The target was a (2Fe-2S) ferredoxin domain-containing protein from Pseudomonadota, or possibly one domain of it: MKGGATTIYVCMNTDCKSRGAQSVIDALQAHLEKSGKTEFKVEPYICFSACNSGPNVVVTDQRCWLSGVQPSDAKNIVRYLQGGPPVERLQGKNDPDLEEMIFSLIDAGLISD

The starting binder was an antibody Fv with a heavy and a light chain: VH: QVQLVQSGAEVKKPGSSVKVSCKASGGTSEPIVISWVRQAPGQGLEWMGWIVISSGTTNYAQKFQGRVIITADESSNTAYMELNSLKSEDTAVYYCAKILYERSLYTSGPYWLGFDIWGQGTMVTVSS VL: DIVLTQTPLSLPVSLGDQASISCRSSQSLEDFEGDNYLHWYLQKPGQSPKLLIYKGSDRYSGVPDRFSGSGSGTDFTLKISRVEAEDLGVYFCSQNYDPLKYTFGAGTKLELK

The predicted pose of the binder on its target:
């Protein structure tokens, strides 16, 4: 596994959602820095194809897809990723077949550095 | 460098199925995404779906959802498109094509673009 | 689906003419970074389509510089500065603004007068 850190992907593809997506990225990064969590990193991702319910946050290591994410969700998201309680407001918003297609596409690593 | 070679022409009866192959060769180690596009005689182009050969991940155009099955065999670097319940309006040339993608400087995902390499096409004729 | 409307549908020319083909999209094809997901193909009689231009204006490898693409958002133009015999055929525009979902224009036939 490259880097050893779990990547938290944030969708940047829709014009109106992209500006909200940056605020979500910033909030996640600030929380991870403040809490000293080095097992996670946050990266923008160019497209998830079905982003009508964005901002979307995807963690492929855990097959996790969160929709309608706001900056205020950052603490609860990180807690959930560490085995804490589900963030139910943000979960279950997409067709599971679509979610698995996107997870598999990201896992394929079509461009890697 | 990538070349796509398709299986030969087919004549089919209504209600049957057809399976067209597309073998990729001459490429690098980068993953290949194959799209299927058809063209009825004298008509325009119609996207059907795509597959990532290495993972088998697929996506289908809504019009073809439920009728088309796209698969791949990674060991032979070959993609397949199967179209079921054929009708006369399915008479067309079926192309496979490679999706062009580039690195994004701003995001982790690729920049998905057009179809840069095309197979020679496979004529499928549906007649009674 | 995003609809692409090409004009004209038929364009008679003499060799050496300048040719101009229009593609209009029902929605903007420009992302938040200013890139346009509009591509141009040439299909010669009896042949597969070949990519000419991608991202509205970028010339694909091996395409002569007499081909140029311009425009943004909803309005795009392909120009051929001096038509040669090998340029005759049908030109298609295509888009994938929602990445990995594709549509095509109906085509413009470039033919001798």
């Amino acid at each position: 596994m490259k880097g050893g850190a779990t990547t938290i992907y944030v969708c940047m593809n829709t014009d109106c959602k992209s500006r909200g997506a940056q605020s979500v990225i910033d909030a996640l990064q600030a929380h991870l820095e403040k809490s000293g969590k080095t097992e996670f990193k946050v990266e923008p991702y160019i497209c998830f194809s079905a982003c009508n319910s964005g901002p979307n946050v995807v963690v492929t290591d855990q097959r996790c897809w969160l929709s309608g994410v706001q900056p205020s969700d950052a603490k609860n998201i990180v807690r959930y990723l560490q085995g804490g309680p589900p963030v139910e407001r943000l979960q279950g918003k997409n067709d599971p077949d679509l979610e698995e297609m996107i997870f598999s596409l990201i896992d394929a690593g079509l461009i890697s550095d | 460098q990538v070349q796509l070679v398709q299986s030969g022409a087919e004549v089919k009866k209504p209600g049957s199925s057809v399976k067209v192959s597309c073998k990729a060769s001459g490429g690098t180690s980068e993953p290949i995404v194959i799209s299927w596009v058809r063209q009825a005689p004298g008509q325009g182009l119609e996207w059907m779906g795509w597959i990532v050969i290495s993972s088998g991940t697929t996506n289908y155009a809504q019009k073809f959802q439920g009728r088309v099955i796209i698969t791949a065999d990674e060991s032979s670097n070959t993609a397949y498109m199967e179209l079921n319940s054929l009708k006369s309006e399915d008479t067309a040339v079926y192309y496979c094509a490679k999706i062009l993608y580039e690195r994004s400087l701003y995001t982790s995902g690729p920049y998905w673009l057009g179809f840069d390499i095309w197979g020679q096409g496979t004529m499928v004729t549906v007649s009674s | 689906d995003i609809v692409l409307t090409q004009t004209p549908l038929s364009l008679p020319v003499s060799l050496g003419d300048q040719a101009s083909i229009s593609c209009r999209s029902s929605q903007s094809l420009e992302d938040f970074e200013g890139d346009n997901y509009l591509h141009w193909y040439l299909q010669k009689p009896g042949q597969s389509p070949k990519l000419l231009i991608y991202k509205g204006s970028d010339r694909y490898s091996g395409v002569p510089d007499r081909f140029s693409g311009s425009g943004s958002g909803t309005d795009f133009t392909l120009k051929i500065s001096r038509v040669e015999a090998e340029d005759l055929g049908v030109y298609f525009c295509s888009q994938n603004y929602d990445p990995l979902k594709y549509t095509f224009g109906a085509g413009t036939k470039l033919e001798l007068k």

The site combined a hydrophobic helical face of the target (Met101, Leu105), the tail that follows it (Leu110 to Asp113), and a stretch of strand and loop from Glu43 to Ser49. At the start, heavy CDR-H2 lay against the helix, CDR-H3 reached both tail and strand, and the light chain touched target Met12 and Ser49.

Residues are numbered sequentially along each chain, not by an antibody scheme. Each round mutated the best design so far, called the incumbent. All structures and effects came from computational assessment of the interface, and none was measured experimentally.

## Round 1: heavy Ser104

Mutating heavy Ser104 to Asp, in CDR-H3, gave a far poorer predicted binder. The serine had only grazed target Ile46, yet the variant could not be placed reliably on the target. A charge beside that hydrophobic residue may have been costly, or the loop may have needed a small side chain here.

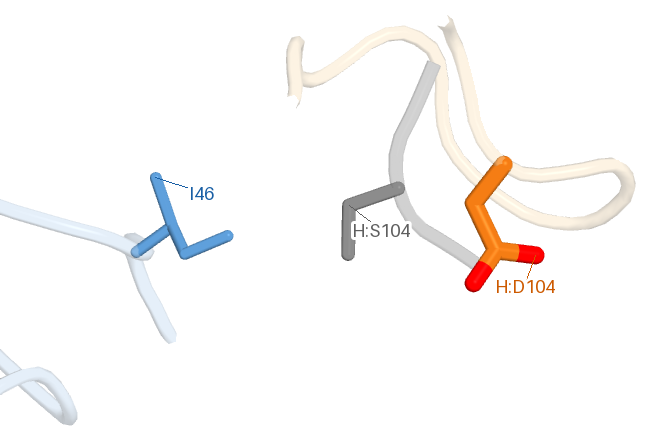
Heavy Ser104 to Asp, laid onto the incumbent's pose near target Ile46, with the old side chain gray, the new one orange and the target blue. Only one of the repeated predictions is pictured each time, with dashes for its possible hydrogen bonds; the text follows the consensus of the predictions, so the two can differ.

## Round 2: light Pro99

Light Pro99 to Leu, in CDR-L3, was predicted to be neutral. Leucine, like proline, made only marginal contact with target Cys47. Elsewhere, light Tyr97 gained a contact with target Asn13, while heavy Arg103 lost its contact with target Asp113. The mutation was not kept.

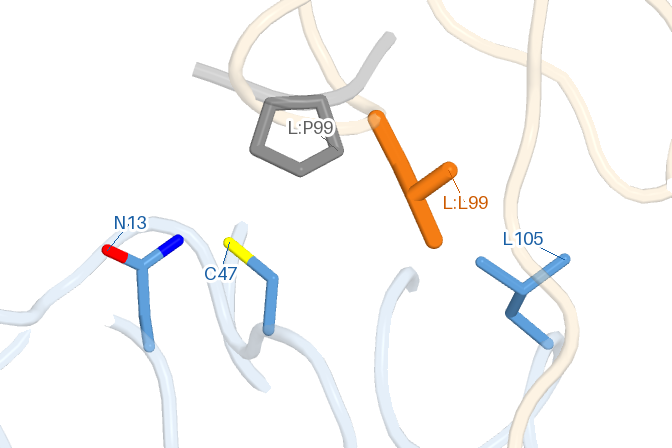
Light Pro99 to Leu, with target Asn13, Cys47 and Leu105.

## Round 3: heavy Ser104

Heavy Ser104 to Ile was predicted to be strongly deleterious. A hydrophobic side chain might have seemed a natural partner for target Ile46, but no dependable binding pose emerged. Since Asp and Ile both fared badly, size or loop conformation was a likelier explanation than charge alone.

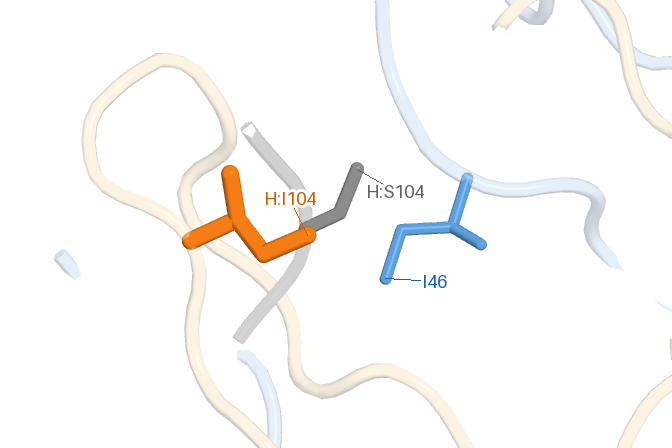
Heavy Ser104 to Ile beside target Ile46.

## Round 4: heavy Arg103

Changing heavy Arg103 to His, in CDR-H3, made a much poorer predicted binder. Arginine had rested against target Ile111 and Asp113, whereas the histidine variant had no well-defined pose. Histidine is shorter and mostly uncharged, so it probably suited the acidic end of the target less well.

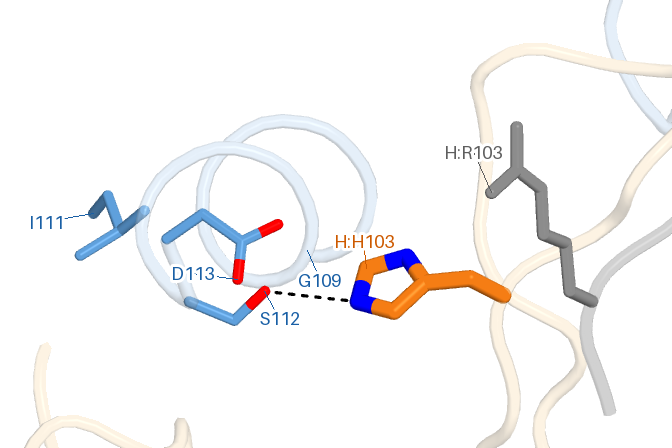
Heavy Arg103 to His, with target Ile111, Ser112 and Asp113.

## Round 5: light Tyr37

Light Tyr37 to Trp, in CDR-L1, was predicted to be highly deleterious. The tyrosine had just brushed target Ile46, and with tryptophan the complex could not be modelled with confidence. So slight a contact did not explain the result, although the wide, rigid indole may have crowded neighbouring loops.

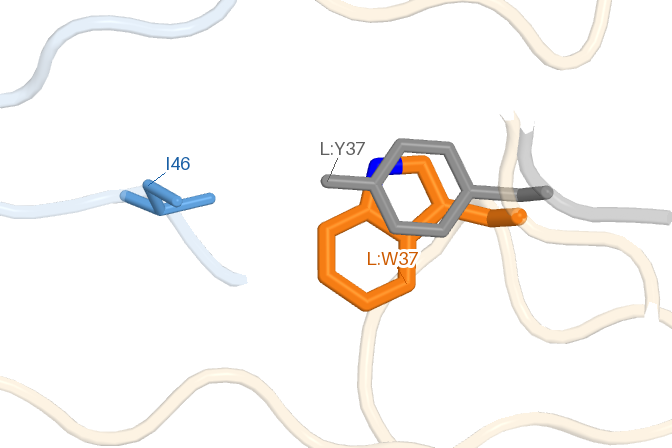
Light Tyr37 to Trp next to target Ile46.

## Round 6: heavy Pro110

Heavy Pro110 to Tyr, in CDR-H3, produced a better predicted binder, which became the incumbent. Proline had lain against target Leu110 and Ile111. Tyrosine contacted target Ile111 and Ser112, and its backbone formed hydrogen bonds with target Tyr45 and the backbone of target Ile111.

Nearby, heavy Ser108 gained hydrogen bonds to target Tyr9 and Glu43, and heavy Trp112 bonded to the backbone of target Leu110. In exchange, heavy Thr107 left target Tyr45 and Ile46, and heavy Arg103 left target Asp113. Proline restricts the backbone and has no amide hydrogen to donate, so its removal plausibly let the loop pair with the target's tail.

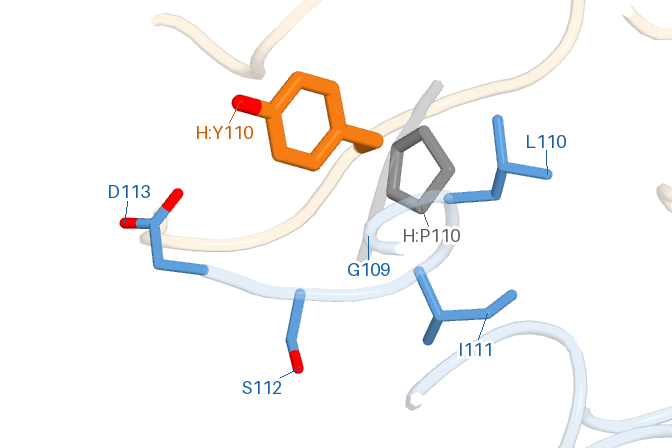
Heavy Pro110 to Tyr, with the old binder laid onto the new pose along target Gly109 through Asp113.

## Round 7: light Leu100

Light Leu100 to Phe, in CDR-L3, was predicted to be beneficial and was carried forward alongside heavy Tyr110. Leucine had reached only target Leu105. Phenylalanine kept that contact and extended to target Met101, Ile102 and Ile111. Its broad nonpolar ring appeared to cover the hydrophobic surface between helix and tail more completely.

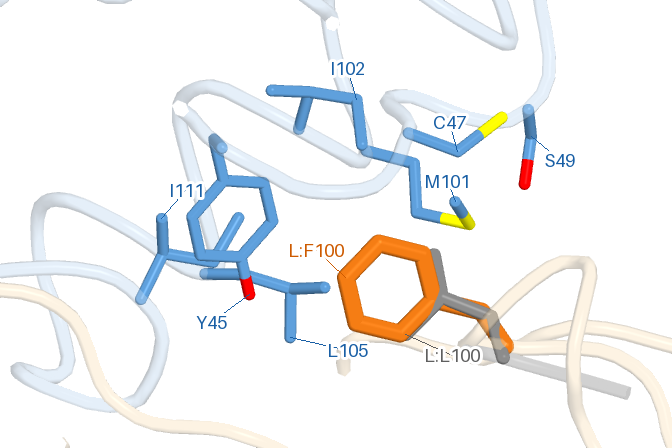
Light Leu100 to Phe among target Met101, Ile102, Leu105 and Ile111.

## Round 8: heavy Ser108

A far poorer predicted binder resulted from heavy Ser108 to Tyr, in CDR-H3. Serine had hydrogen-bonded to target Tyr9 and Glu43, engaging the latter through its backbone too. Tyrosine merely leaned on target Tyr45. Heavy Tyr110 also lost a hydrogen bond it had by then formed with target Asp113, and heavy Tyr111 lost contact with target Tyr45. The new side chain still had a hydroxyl, but probably held it too far out to serve the same partners.

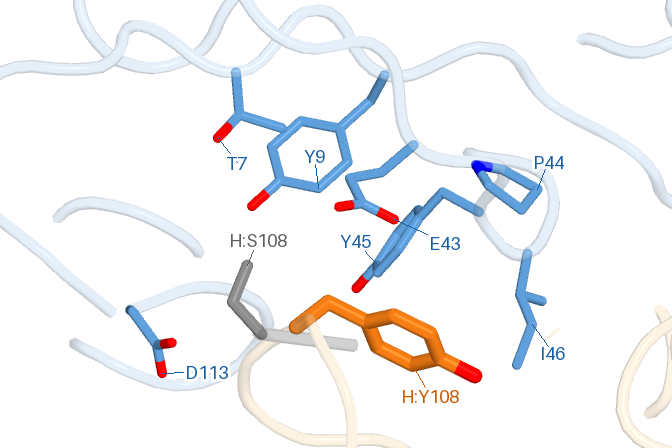
Heavy Ser108 to Tyr, with target Tyr9, Glu43, Tyr45 and Asp113.

## Round 9: heavy 59, 111 and 112, light 32

Heavy Asn59 to Met, heavy Tyr111 to Val, heavy Trp112 to Leu and light Phe32 to Trp were together predicted to be strongly deleterious. In the incumbent, heavy Asn59 touched target Met101, heavy Tyr111 met target Tyr45 and Ile46, and heavy Trp112 covered target Leu105 and Leu110. Light Phe32 spanned target Met12 and Pro44 through Ile46. The variant had no reliable pose. Stripping aromatic surface from CDR-H3 was a plausible cause, but no single mutation could be blamed.

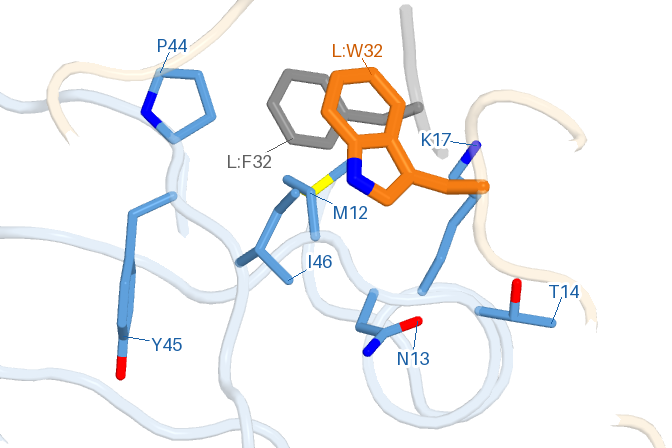
Light Phe32 to Trp, with target Met12, Pro44, Tyr45 and Ile46.

## Round 10: heavy 107 and 110, light 32 and 98

Combining heavy Thr107 to Pro, heavy Tyr110 to Gly, light Phe32 to Leu and light Asp98 to Glu gave a much poorer predicted binder. Heavy Thr107 and light Phe32 had both touched target Pro44, heavy Tyr110 had paired with the target's tail, and light Asp98 had hydrogen-bonded to target Ser49. The variant's placement was too uncertain to show what survived. A rigid proline and a flexible glycine may have reshaped CDR-H3, though their effects could not be separated from the light-chain changes.

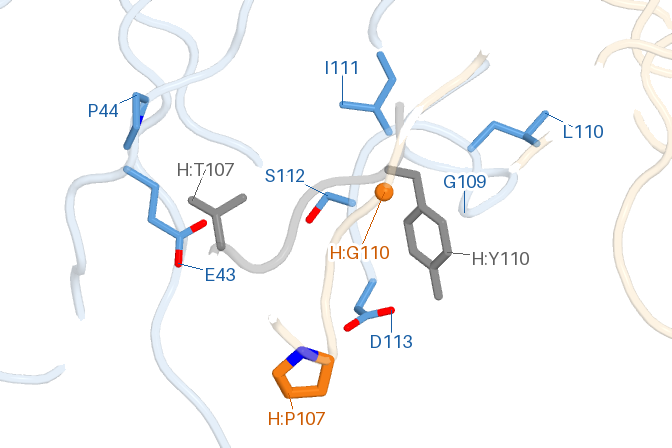
Heavy Tyr110 to Gly and Thr107 to Pro, laid onto the incumbent's pose near target Glu43, Pro44 and Gly109 through Asp113.

## Round 11: light Asp31

Light Asp31 to Phe, in CDR-L1, was predicted to be deleterious. Both side chains contacted target Ile46, so the ring found no new partner. Heavy Tyr110 gained target Leu110 but lost target Ser112 and its hydrogen bond to target Asp113, while heavy Tyr111 parted from target Tyr45. These losses may have outweighed the new contacts of light Pro99 and Phe100 with target Ser49.

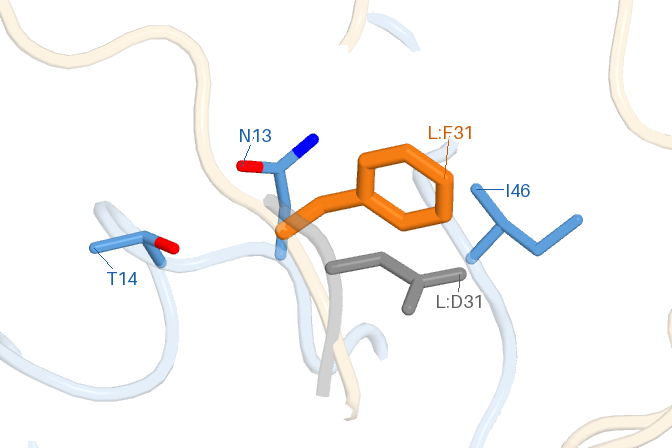
Light Asp31 to Phe near target Asn13, Thr14 and Ile46.

## Round 12: heavy Trp112

With heavy Trp112 to Phe, in CDR-H3, the design was a far poorer predicted binder. Tryptophan had covered target Leu105 and Leu110 while hydrogen-bonding to the latter's backbone, and without it no convincing pose was found. Phenylalanine is smaller and lacks the indole NH, which suggested that aromatic character alone was not enough. The leucine in round 9 had the same shortcomings.

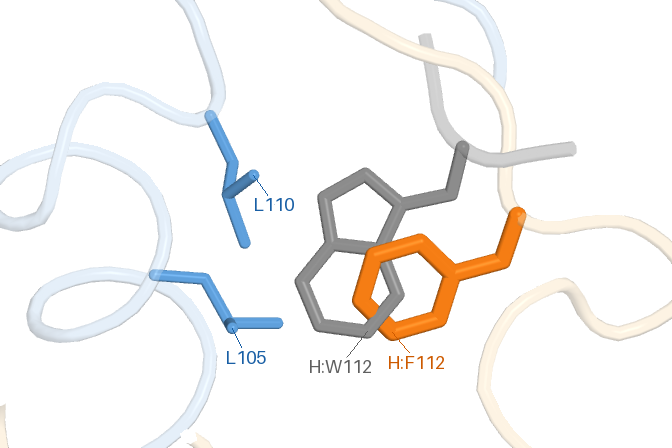
Heavy Trp112 to Phe, with target Leu105 and Leu110.

## Round 13: heavy Ser108

Heavy Ser108 to Leu yielded a poorer predicted binder. The hydrogen bonds to target Tyr9 and Glu43 gave way to a faint contact with target Asp113. Heavy Tyr110 and Tyr111 suffered the same losses as in round 8, and light Pro99 came away from target Ile46. Leucine cost less than tyrosine had, but both results pointed to a need for a small polar residue.

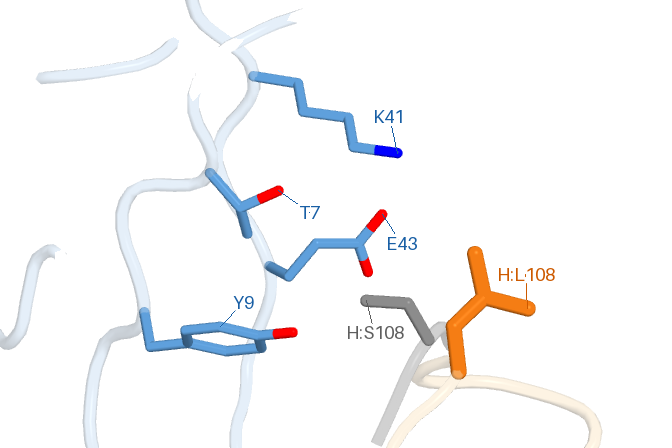
Heavy Ser108 to Leu, with target Thr7, Tyr9, Lys41 and Glu43.

## Round 14: heavy Tyr110

Heavy Tyr110 to Val was predicted to be neutral, so tyrosine stayed. Valine preserved the backbone hydrogen bonds to target Tyr45 and Ile111 and lay along target Leu110 through Asp113, without tyrosine's hydrogen bond to that aspartate. Among other shifts, heavy Thr57 bonded to target Ser104, and heavy Ser108 traded target Tyr9 for Lys41. That such different side chains did about equally well suggested that the gain in round 6 came mainly from the backbone.

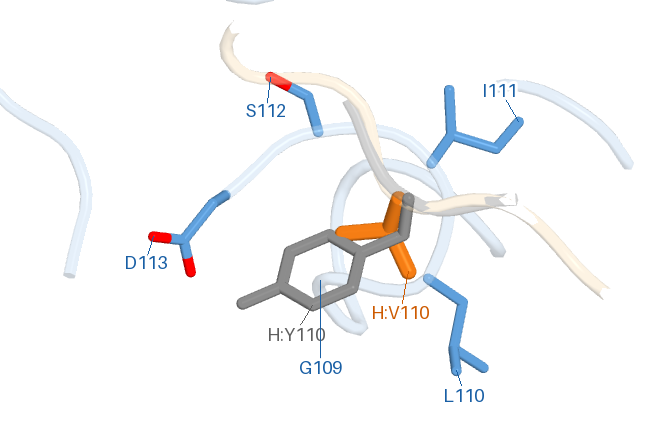
Heavy Tyr110 to Val alongside target Gly109 through Asp113.

## Round 15: heavy 33, 101 and 103, light 100

The set of heavy Val33 to Arg, heavy Tyr101 to Phe, heavy Arg103 to Tyr and light Phe100 to Leu was predicted to be highly deleterious. Heavy Val33 and Tyr101 had both contacted target Leu110, and heavy Arg103 had formed a salt bridge with target Asp113 in the incumbent. No trustworthy pose remained. The set put a charge beside a hydrophobic residue, removed the salt bridge and reversed round 7, any of which could have contributed.

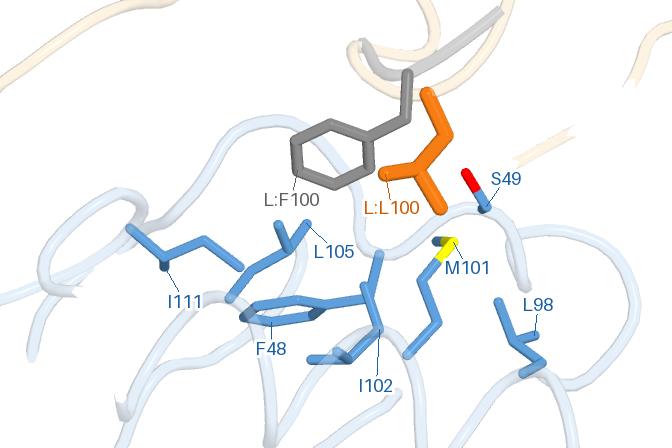
Light Phe100 to Leu, laid onto the incumbent's pose among target Met101, Ile102, Leu105 and Ile111.

## Round 16: heavy 103 and 109, light 30 and 37

Combining heavy Arg103 to Lys, heavy Gly109 to Ala, light Glu30 to Leu and light Tyr37 to Arg gave a better predicted binder, and all four mutations passed into the incumbent. Heavy Ala109 settled against target Tyr9 and Tyr45, which glycine had only skimmed. Heavy Lys103 kept a positive charge against target Asp113, though without the salt bridge. Heavy Ser108 exchanged its hydrogen bond to target Tyr9 for one to target Lys41 and paired backbone to backbone with target Asp113, while heavy Thr107 reached target Glu43.

The light-chain mutations reduced direct contact. Light Leu30 had no steady partner where glutamate had grazed target Thr14, and light Arg37 scarcely reached target Ile46, on which the tyrosine had by then come to rest. A closer fit of CDR-H3 was thus a reasonable explanation, but none of these mutations was tested alone.

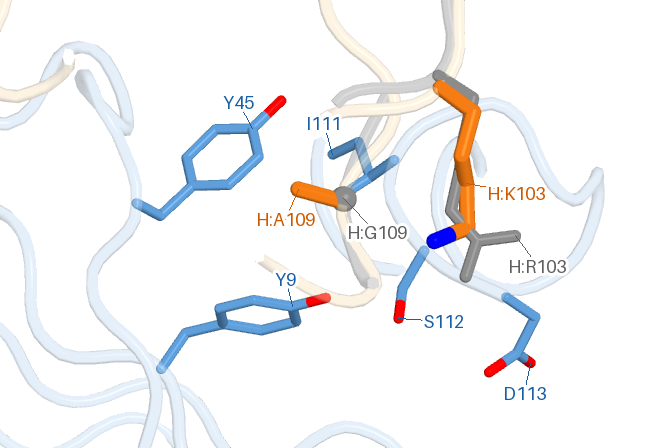
Heavy Gly109 to Ala and Arg103 to Lys, with target Tyr9, Tyr45 and Ile111 through Asp113.

## Round 17: heavy Val52

Heavy Val52 to Lys, in CDR-H2, was predicted to be strongly deleterious. Valine had sat against target Leu110, whereas lysine made no lasting contact with the target. Heavy Val33 also lost target Leu110, and heavy Ser108 lost its hydrogen bonds to target Lys41 and Asp113. A long, charged side chain probably disrupted the nonpolar cluster around the target's tail.

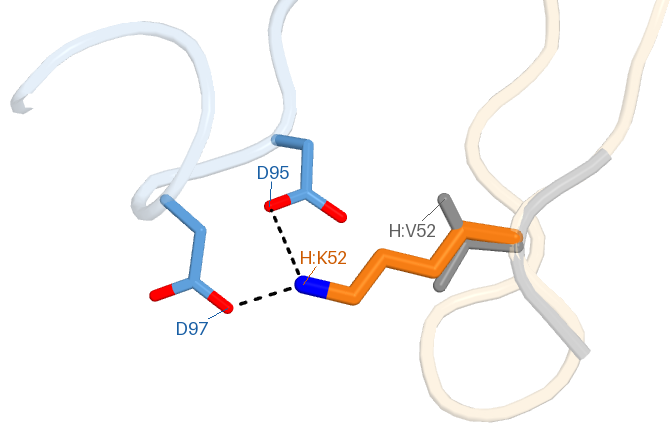
Heavy Val52 to Lys, with the old binder laid onto the new pose and target Asp95 and Asp97 drawn.

## The final design

The best design overall was the incumbent from round 16: VH: QVQLVQSGAEVKKPGSSVKVSCKASGGTSEPIVISWVRQAPGQGLEWMGWIVISSGTTNYAQKFQGRVIITADESSNTAYMELNSLKSEDTAVYYCAKILYEKSLYTSAYYWLGFDIWGQGTMVTVSS VL: DIVLTQTPLSLPVSLGDQASISCRSSQSLLDFEGDNRLHWYLQKPGQSPKLLIYKGSDRYSGVPDRFSGSGSGTDFTLKISRVEAEDLGVYFCSQNYDPFKYTFGAGTKLELK

It carried heavy Arg103 to Lys, Gly109 to Ala and Pro110 to Tyr, together with light Glu30 to Leu, Tyr37 to Arg and Leu100 to Phe. It was a far better predicted binder than the start, and its interface was modelled with confidence.

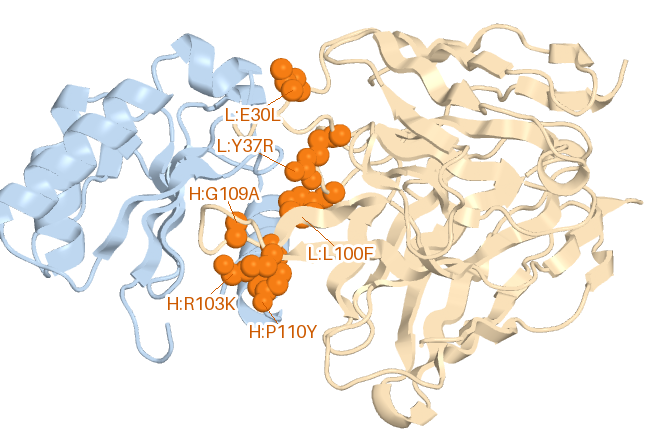
The whole final complex, with the target pale blue, the binder pale orange and the side chains that differ from the start as orange spheres.

## What the target wanted

The predictions favored nonpolar cover for the target's helix and tail. That meant phenylalanine at light 100 against target Met101, Ile102, Leu105 and Ile111, valines at heavy 33 and 52 around target Leu110, and tryptophan at heavy 112 for both broad contact and a hydrogen bond.

In CDR-H3, they favored a residue at heavy 110 whose backbone could pair with target Ile111, with tyrosine and valine serving about equally. They also preferred serine at heavy 104 and at heavy 108, the latter bonding to target Glu43. Alanine at heavy 109 and a long, positive side chain at heavy 103, facing target Asp113, fitted the best design, although the alanine and lysine were tested only in combination.

The changes to avoid, on these predictions, were larger residues in place of either serine, a smaller ring at heavy 112, histidine at heavy 103, a positive charge beside target Leu110, and extra aromatic bulk at light 31 or 37.